# Tuning a minibinder against a universal stress protein

The target is a universal stress protein from Bacillales, possibly a single domain of it: MELAYKTVLVAVDGSEEAERALAKAIQVAKRNNAKLVITHVADLGVYTGNVYNPTFHESLVSYGEEILSAYKDRATEAEIEVETYLAYGSAKSVIPKDVAIKFNVDLIVCGAHGTNAVERLFIGSVSESITRLAKCDVLVVKK

The starting design is a 64-residue minibinder: GRLEIEIYVEGNDQTVLKIRQKLKEILLKIKKYDKIHATFYVYNKETGDEDILIYNLDAEKEAQ

Predicted starting complex, target first:
């Protein structure tokens, strides 16, 4: 009981790394009888220089909702309690500081950049920031 | 002070949970460190999975 995660968060962006992270997060949630939160961060900060395009922003939101819907379906097939959450801002900070706190997350699952075997810091910049900033456990999925 | 430690584990996330609980109990008794950063390199020989699990402990918050 006390040695089990209760709420697992996985961050997704539609990449192959995110799909591997989701598969691992589902396995972990099942093993721990935990709730899974699937989040995507729509990064609107590219236009913080006062340029706003409402059609572009709506497209980013719509795309995020589509990915979350598809990934939620996969988690539902595994018969675990799942919730999706579309967040906004910089994924590097929003995931560990905002989303993880909002859902009282005790484990964040994220992917790594597995294609650069020569670089010891092959973990992507988002995953690196999560490991540094999170107050809970972080699982980086390599393969 | 801060303890940084790397641990190699054969198993899964539940294996790590058991180990990190023991680590927490020991280090809180010693009271030499107020922050712990533990990196677990996890290999599962049955599945071939390779993961990194990061555990951070802030002893001041745990004492509350």
């Amino acid at each position: 009981m006390e040695l089990a995660y209760k709420t697992v968060l996985v961050a997704v962006d539609g990449s192959e790394e995110a799909e591997r992270a989701l598969a691992k997060a589902i396995q972990v949630a099942k093993r721990n009888n935990a709730k899974l939160v699937i989040t995507h961060v729509a990064d609107l900060g590219v236009y913080t220089g006062n340029v706003y395009n409402p059609t572009f922003h709506e497209s980013l939101v719509s795309y995020g909702e589509e990915i979350l819907s598809a990934y939620k379906d996969r988690a539902t097939e595994a018969e675990i309690e799942v919730e999706t959450y579309l967040a906004y801002g910089s994924a590097k900070s929003v995931i560990p500081k905002d989303v993880a706190i909002k859902f009282n997350v005790d484990l964040i699952v994220c992917g790594a950049h597995g294609t650069n075997a020569v670089e010891r810091l092959f973990i992507g910049s988002v995953s690196e920031s999560i490991t540094r900033l999170a107050k809970c456990d972080v699982l980086v999925v390599k393969k | 002070g801060r303890l940084e430690i790397e641990i190699y584990v054969e198993g899964n996330d539940q294996t790590v949970l058991k180990i990190r609980q023991k680590l927490k109990e020991i280090l809180l008794k010693i009271k030499k460190y107020d922050k712990i950063h533990a990196t677990f390199y996890v290999y599962n020989k049955e599945t071939g999975d390779e993961d990194i699990l990061i555990y951070n402990l802030d002893a001041e918050k745990e004492a509350q």

The site has two parts. The binder's third strand pairs with a target strand running from D137 to K143, where hydrophobic residues lie between charged ends. The binder's first helix rests against target V28, R31 and N32, in a helix, and target L3, A4 and Y5, in a loop.

Nothing here is measured in the laboratory: both the structures and the effects on binding are computed. Each round mutates the parent, meaning the best design so far, and is compared with it. Residues belong to the binder unless marked as the target's.

## Round 1: E50D + I54V

Shortening two side chains of the third strand with E50D + I54V is predicted to be very harmful. Both positions keep their backbone hydrogen bonds, and V54 still touches target T131. However, D50 loses glutamate's salt bridge and packing with target K143, and Q21 leaves target L3. Aspartate may be too short to reach the lysine, though the valine could share the blame.

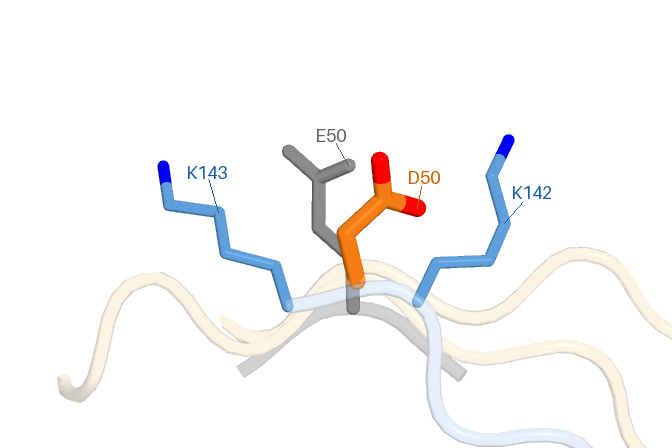
E50D beside target K142 and K143, with the old side chain in gray, the new one in orange and target residues in blue. Each close-up shows one of several predicted models, with close polar atoms joined by dashes; the text counts only contacts that most of the models share.

## Round 2: D13E + K22E

Predicted affinity is higher with D13E + K22E, both in the first helix. E13 keeps aspartate's salt bridge to target R31, hydrogen bond to target N32 and contact with target V28, and also reaches target Y5. Position 22 has no lasting contact before or after. The extra reach is a plausible cause, but the charge reversal at 22 may contribute. Both mutations enter the parent.

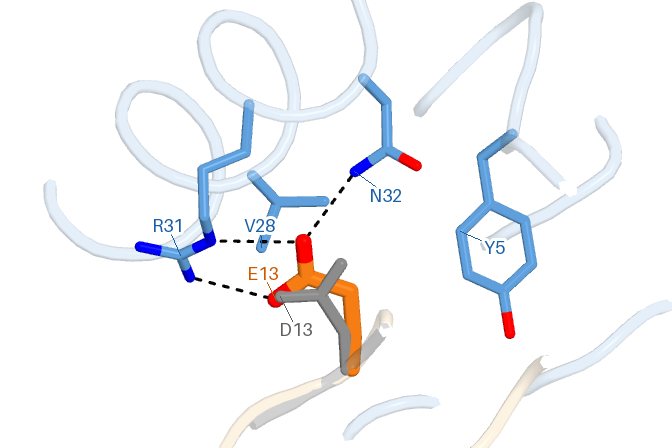
D13E among target Y5, V28, R31 and N32.

## Round 3: G48D

G48D, in the third strand, is predicted to be harmless but no help. Glycine only grazes target K143, whereas aspartate forms a salt bridge with it. Exposed charges are already well solvated by water, which may explain why pairing them gains nothing. The parent keeps G48.

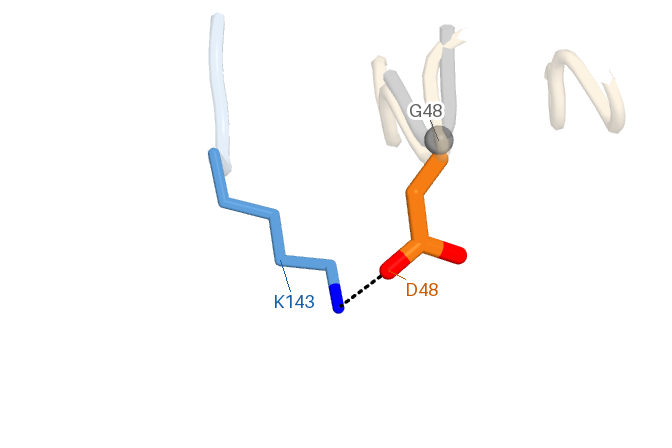
G48D next to target K143.

## Round 4: G1Q + R20K

Combining G1Q at the N-terminus with R20K in the first helix lowers predicted affinity. Neither residue at position 1 engages the target. K20 keeps arginine's salt bridge to target D137 and adds a hydrogen bond to target Y5, but L17 loses target L3 and Y5, and Q21 loses target L3. Lysine seems to preserve the charge while disturbing the helix's packing.

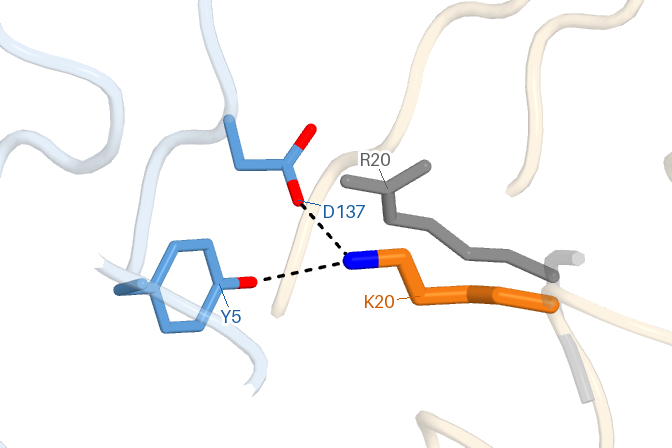
R20K with target Y5 and D137.

## Round 5: R20K + I52E

R20K + I52E, spanning the helix and third strand, gives far lower predicted affinity. The binder adopts a different pose, in which neither new residue holds a contact. Gone are the R20 salt bridge to target D137, the I52 backbone pairing with target V140, and its packing against target K142. A charge probably fits poorly beside this hydrophobic stretch of strand, although I52E is not tested alone.

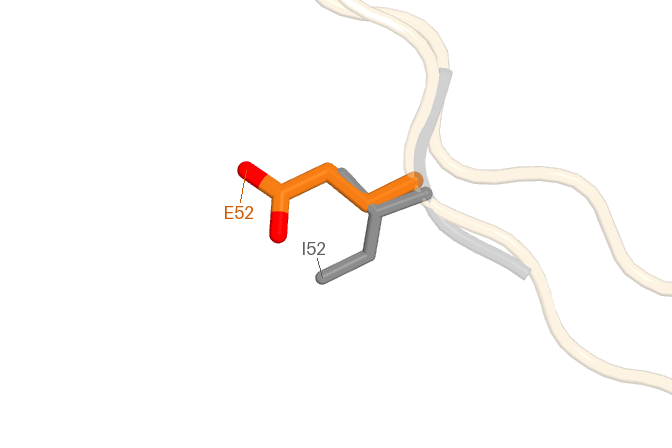
I52E, with the old binder laid onto the new pose and no target residue near enough to draw.

## Round 6: Q14D + K18F

The helix mutations Q14D + K18F are predicted to be strongly harmful. Q14 lies against target R31 and hydrogen-bonds to its backbone, while K18 brushes target L3. Neither replacement keeps a stable contact. The pose shifts, taking N12 off target R31 and E13 off target Y5 and V28, which suggests that the pair unseats the start of the helix.

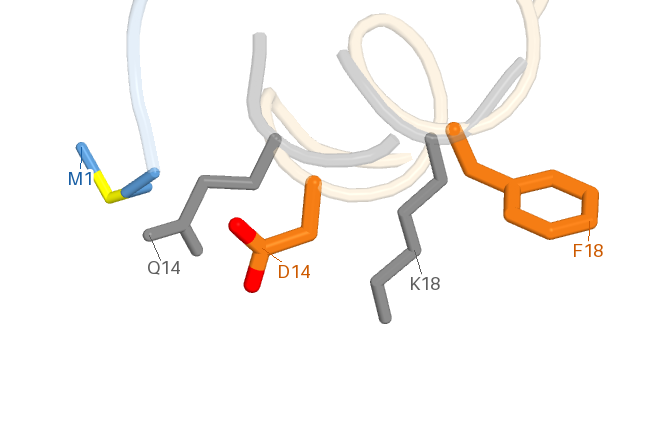
Q14D + K18F and target M1, with the old binder laid onto the new pose.

## Round 7: D51W

Predicted affinity drops with D51W in the third strand. Tryptophan touches target K24 and L139 but cannot replace aspartate's salt bridge to that lysine. E13 pairs with the lysine instead and leaves target Y5 and V28. A small acid appears to suit this spot better than a large ring.

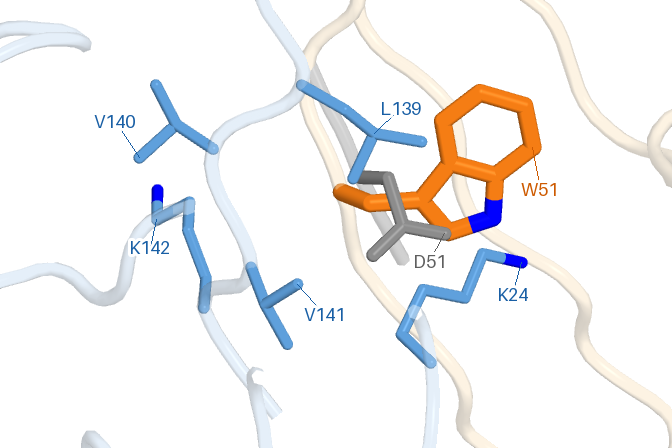
D51W with target K24, L139, V140, V141 and K142.

## Round 8: R20K

On its own, the helix mutation R20K is predicted to be harmful. Lysine again keeps the salt bridge to target D137 and gains a hydrogen bond to target Y5. Meanwhile L17 loses target Y5, Q21 loses target L3, and Q14 loses its hydrogen bond to target R31. Arginine's longer reach and broad guanidinium group may let the helix sit better. This mutation could account for the result of round 4.

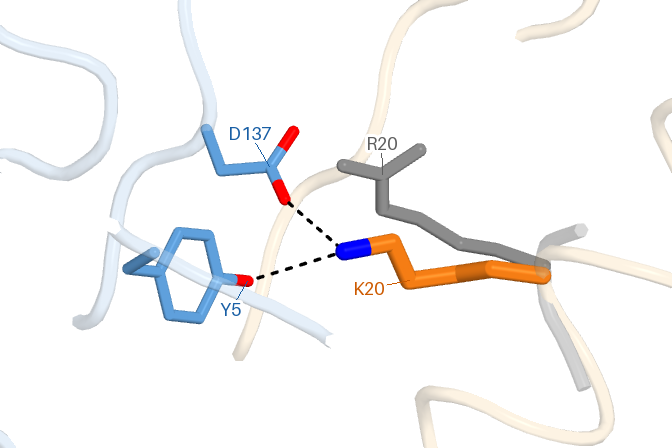
The single mutation R20K beside target Y5 and D137.

## Round 9: I52V + L53R

With I52V + L53R in the third strand, predicted affinity is much lower. V52 keeps the backbone pairing with target V140, but its side chain now meets that residue instead of target K142. R53 retains leucine's contact with target L139 and loses target D137, forming no salt bridge despite the opposite charge. The pose shifts, and N12 and E13 lose packing. A long, charged side chain may be awkward here, but the two effects cannot be separated.

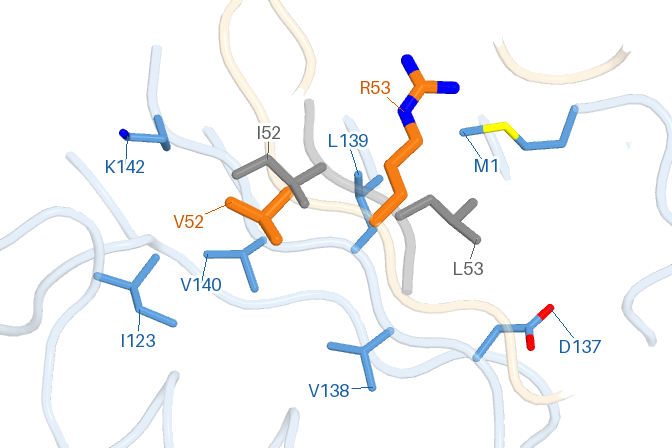
I52V + L53R with target M1, I123, D137, V138, L139, V140 and K142.

## Round 10: E13Y + R20K

E13Y + R20K, both in the helix, is predicted to do substantial harm. Y13 holds none of glutamate's contacts with target Y5, V28, R31 and N32. K20 still pairs with target D137, but the pose shifts and both N12 and Q14 release target R31. The drop exceeds that of R20K alone, suggesting that tyrosine adds a cost of its own.

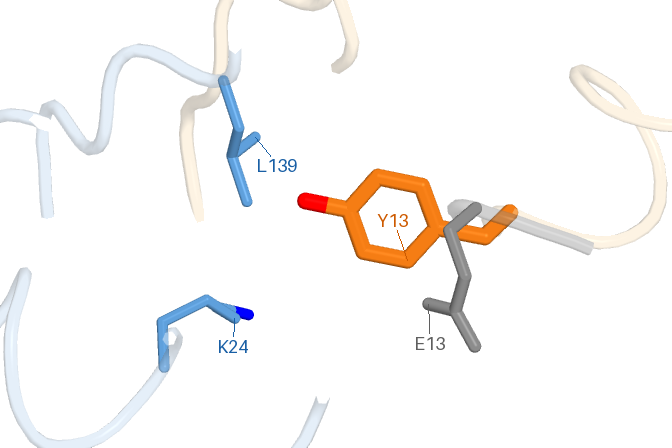
E13Y near target K24 and L139, with the old binder laid onto the new pose.

## Round 11: I7G + Q14L

I7G + Q14L, in the first strand and the helix, is predicted to be helpful. Position 7 makes no steady contact in either form. L14 gives up glutamine's hydrogen bond to the backbone of target R31 but stays against that residue, whose aliphatic stem may suit leucine. Farther away, Y55 replaces L53 against target D137, and K61 hydrogen-bonds to the backbone of target K135. Neither mutation can take sole credit, and both are carried forward.

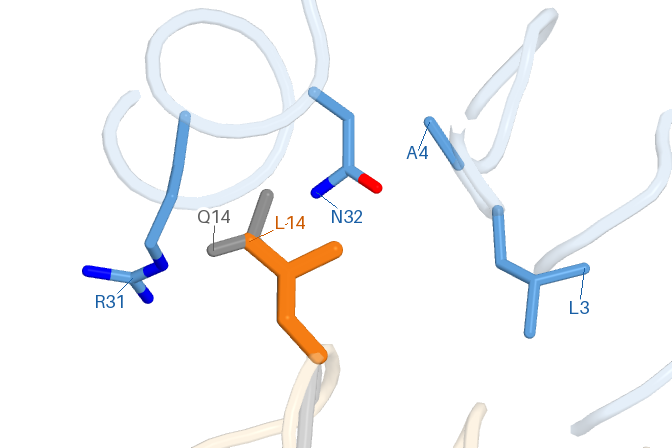
Q14L with target L3, A4, R31 and N32.

## Round 12: N12E + E13W

Predicted affinity is essentially unchanged by N12E + E13W, where a loop enters the helix. E12 loses asparagine's contact with target R31. W13 trades glutamate's polar bonds for packing against target K24, Q27, V28 and L139, and the pose shifts. The broad ring may compensate for what is lost, but the parent stays as it is.

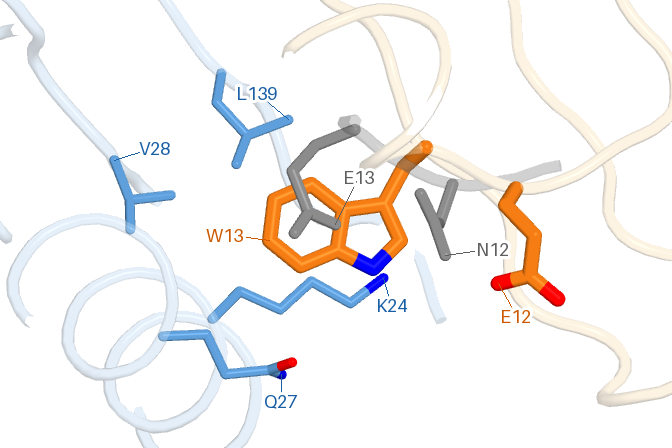
N12E + E13W near target K24, Q27, V28 and L139, with the old binder laid onto the new pose.

## Round 13: N12Q

Lengthening the loop residue with N12Q is predicted to be harmful. Q12 loses the contact with target R31, and E13 parts from target Y5, V28 and N32. New contacts at I54 and N56 apparently do not make up for this. The shorter asparagine may help position E13, a role that could matter less with the tryptophan of round 12.

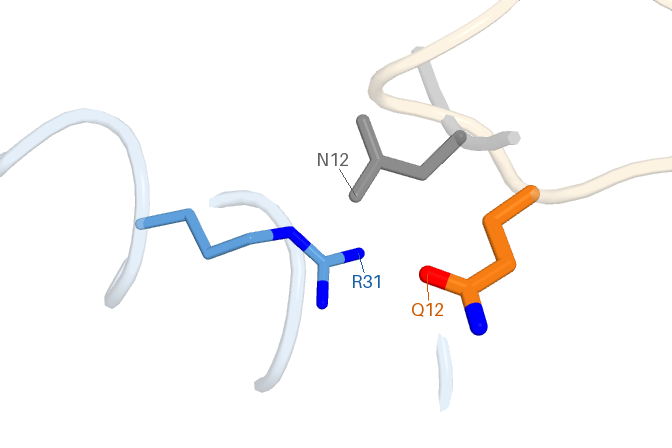
N12Q beside target R31.

## Round 14: Y55L

Y55L, in the third strand, raises predicted affinity and joins the parent. Like tyrosine, leucine rests against target D137. Its neighbor N56 gains hydrogen bonds to target D137 and the backbone of target C136, while K61 loses its bond to target K135. The end of the strand may settle more comfortably, though these contacts do not establish the cause.

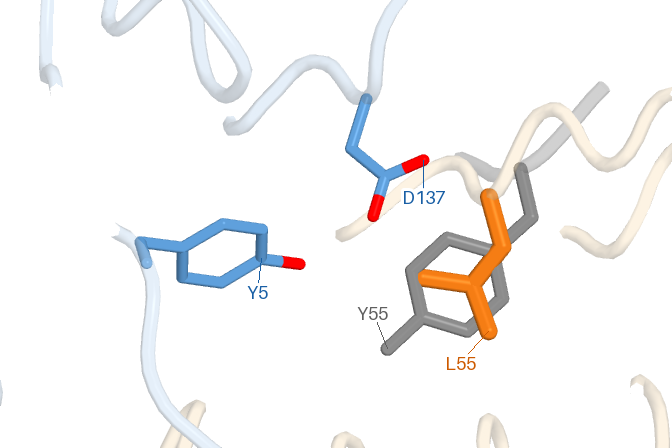
Y55L with target Y5 and D137.

## Round 15: I54R + N56D

The third-strand pair I54R + N56D is predicted to be harmless, without any gain. R54 preserves isoleucine's contact with target T131 and backbone pairing with target V138. D56 loses the hydrogen bond to target C136 but keeps the one to target D137 and now touches target K135, to which K61 bonds again. These exchanges may roughly cancel, and neither mutation is kept.

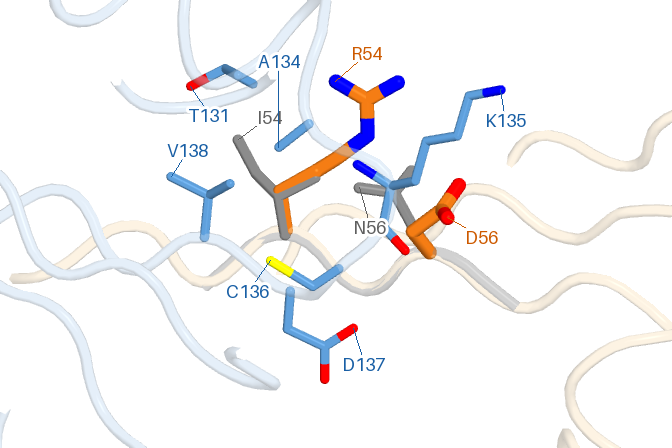
I54R + N56D with target T131, A134, K135, C136, D137 and V138.

## Round 16: L17A + D49N

Predicted affinity is lower for L17A + D49N, in the helix and third strand. Leucine nestles against target A4 and Y5, whereas alanine scarcely reaches target A4. N49 loses aspartate's salt bridge to target K24 and touches target K143 instead, while E50 loses its backbone pairing with target K142 and K143. Either the lost bulk or the lost charge could be responsible.

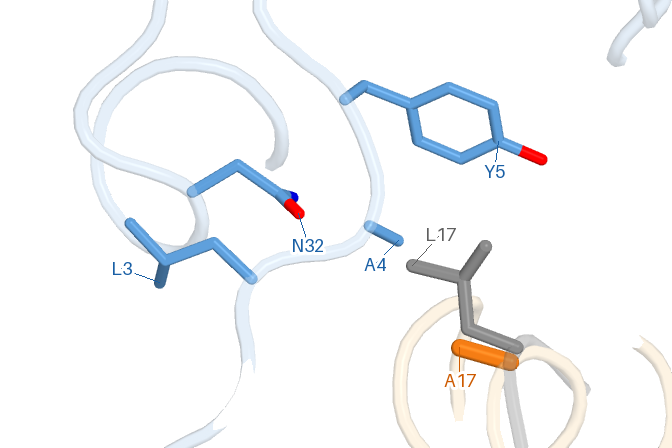
L17A with target L3, A4, Y5 and N32.

## Round 17: L55F

L55F, in the third strand, leaves predicted affinity about level, and the parent keeps leucine. Phenylalanine maintains the contact with target D137, but N56 loses the hydrogen bonds it acquired in round 14. Those bonds therefore seem insufficient to explain that earlier gain. Since a ring is tolerated, tyrosine's hydroxyl may be the less suitable feature.

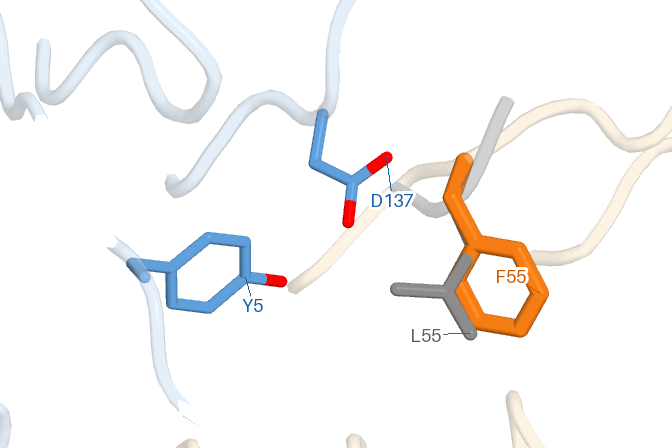
L55F with target Y5 and D137.

## The final design

The best design overall carries I7G + D13E + Q14L + K22E + Y55L: GRLEIEGYVEGNELTVLKIRQELKEILLKIKKYDKIHATFYVYNKETGDEDILILNLDAEKEAQ

Its predicted affinity is far higher than the starting design's, and its interface is modelled with confidence.

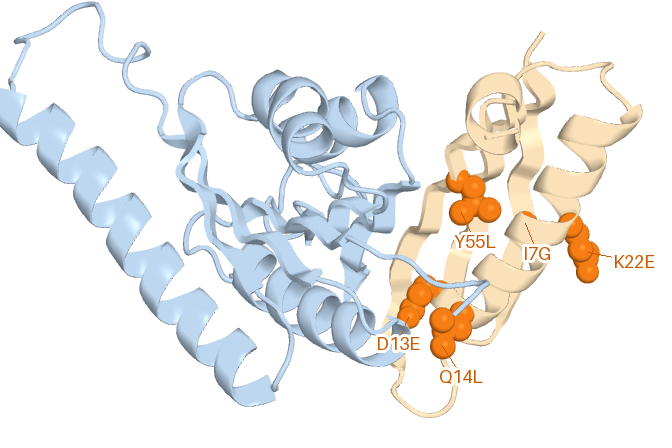
The final complex, with the target in pale blue, the binder in pale orange and side chains that differ from the start as orange spheres.

## What this target wants from a binder

The predictions favor a strand that pairs with the target's backbone through positions 50, 52 and 54. One end is acidic, with D49 and D51 facing target K24 and E50 reaching target K143. The middle is hydrophobic, with I52 against target K142 and L53 against target L139. At 55, leucine is preferred to tyrosine, and phenylalanine does about as well as leucine.

Around the helix, they favor asparagine at 12 and leucine at 14 beside target R31, glutamate at 13 to pair with that arginine, leucine at 17 against target A4 and Y5, and arginine at 20 for target D137. The preferences at 12, 20, 51 and 55 rest on single mutations, while the others are inferred from pairs.

The predictions argue against lysine at 20, glutamine at 12 and tryptophan at 51. Less directly, they disfavor charges at 52 or 53, tyrosine at 13, and shorter side chains at 17 or 50. An added salt bridge or hydrogen bond need not raise predicted affinity, especially when neighboring residues lose their packing.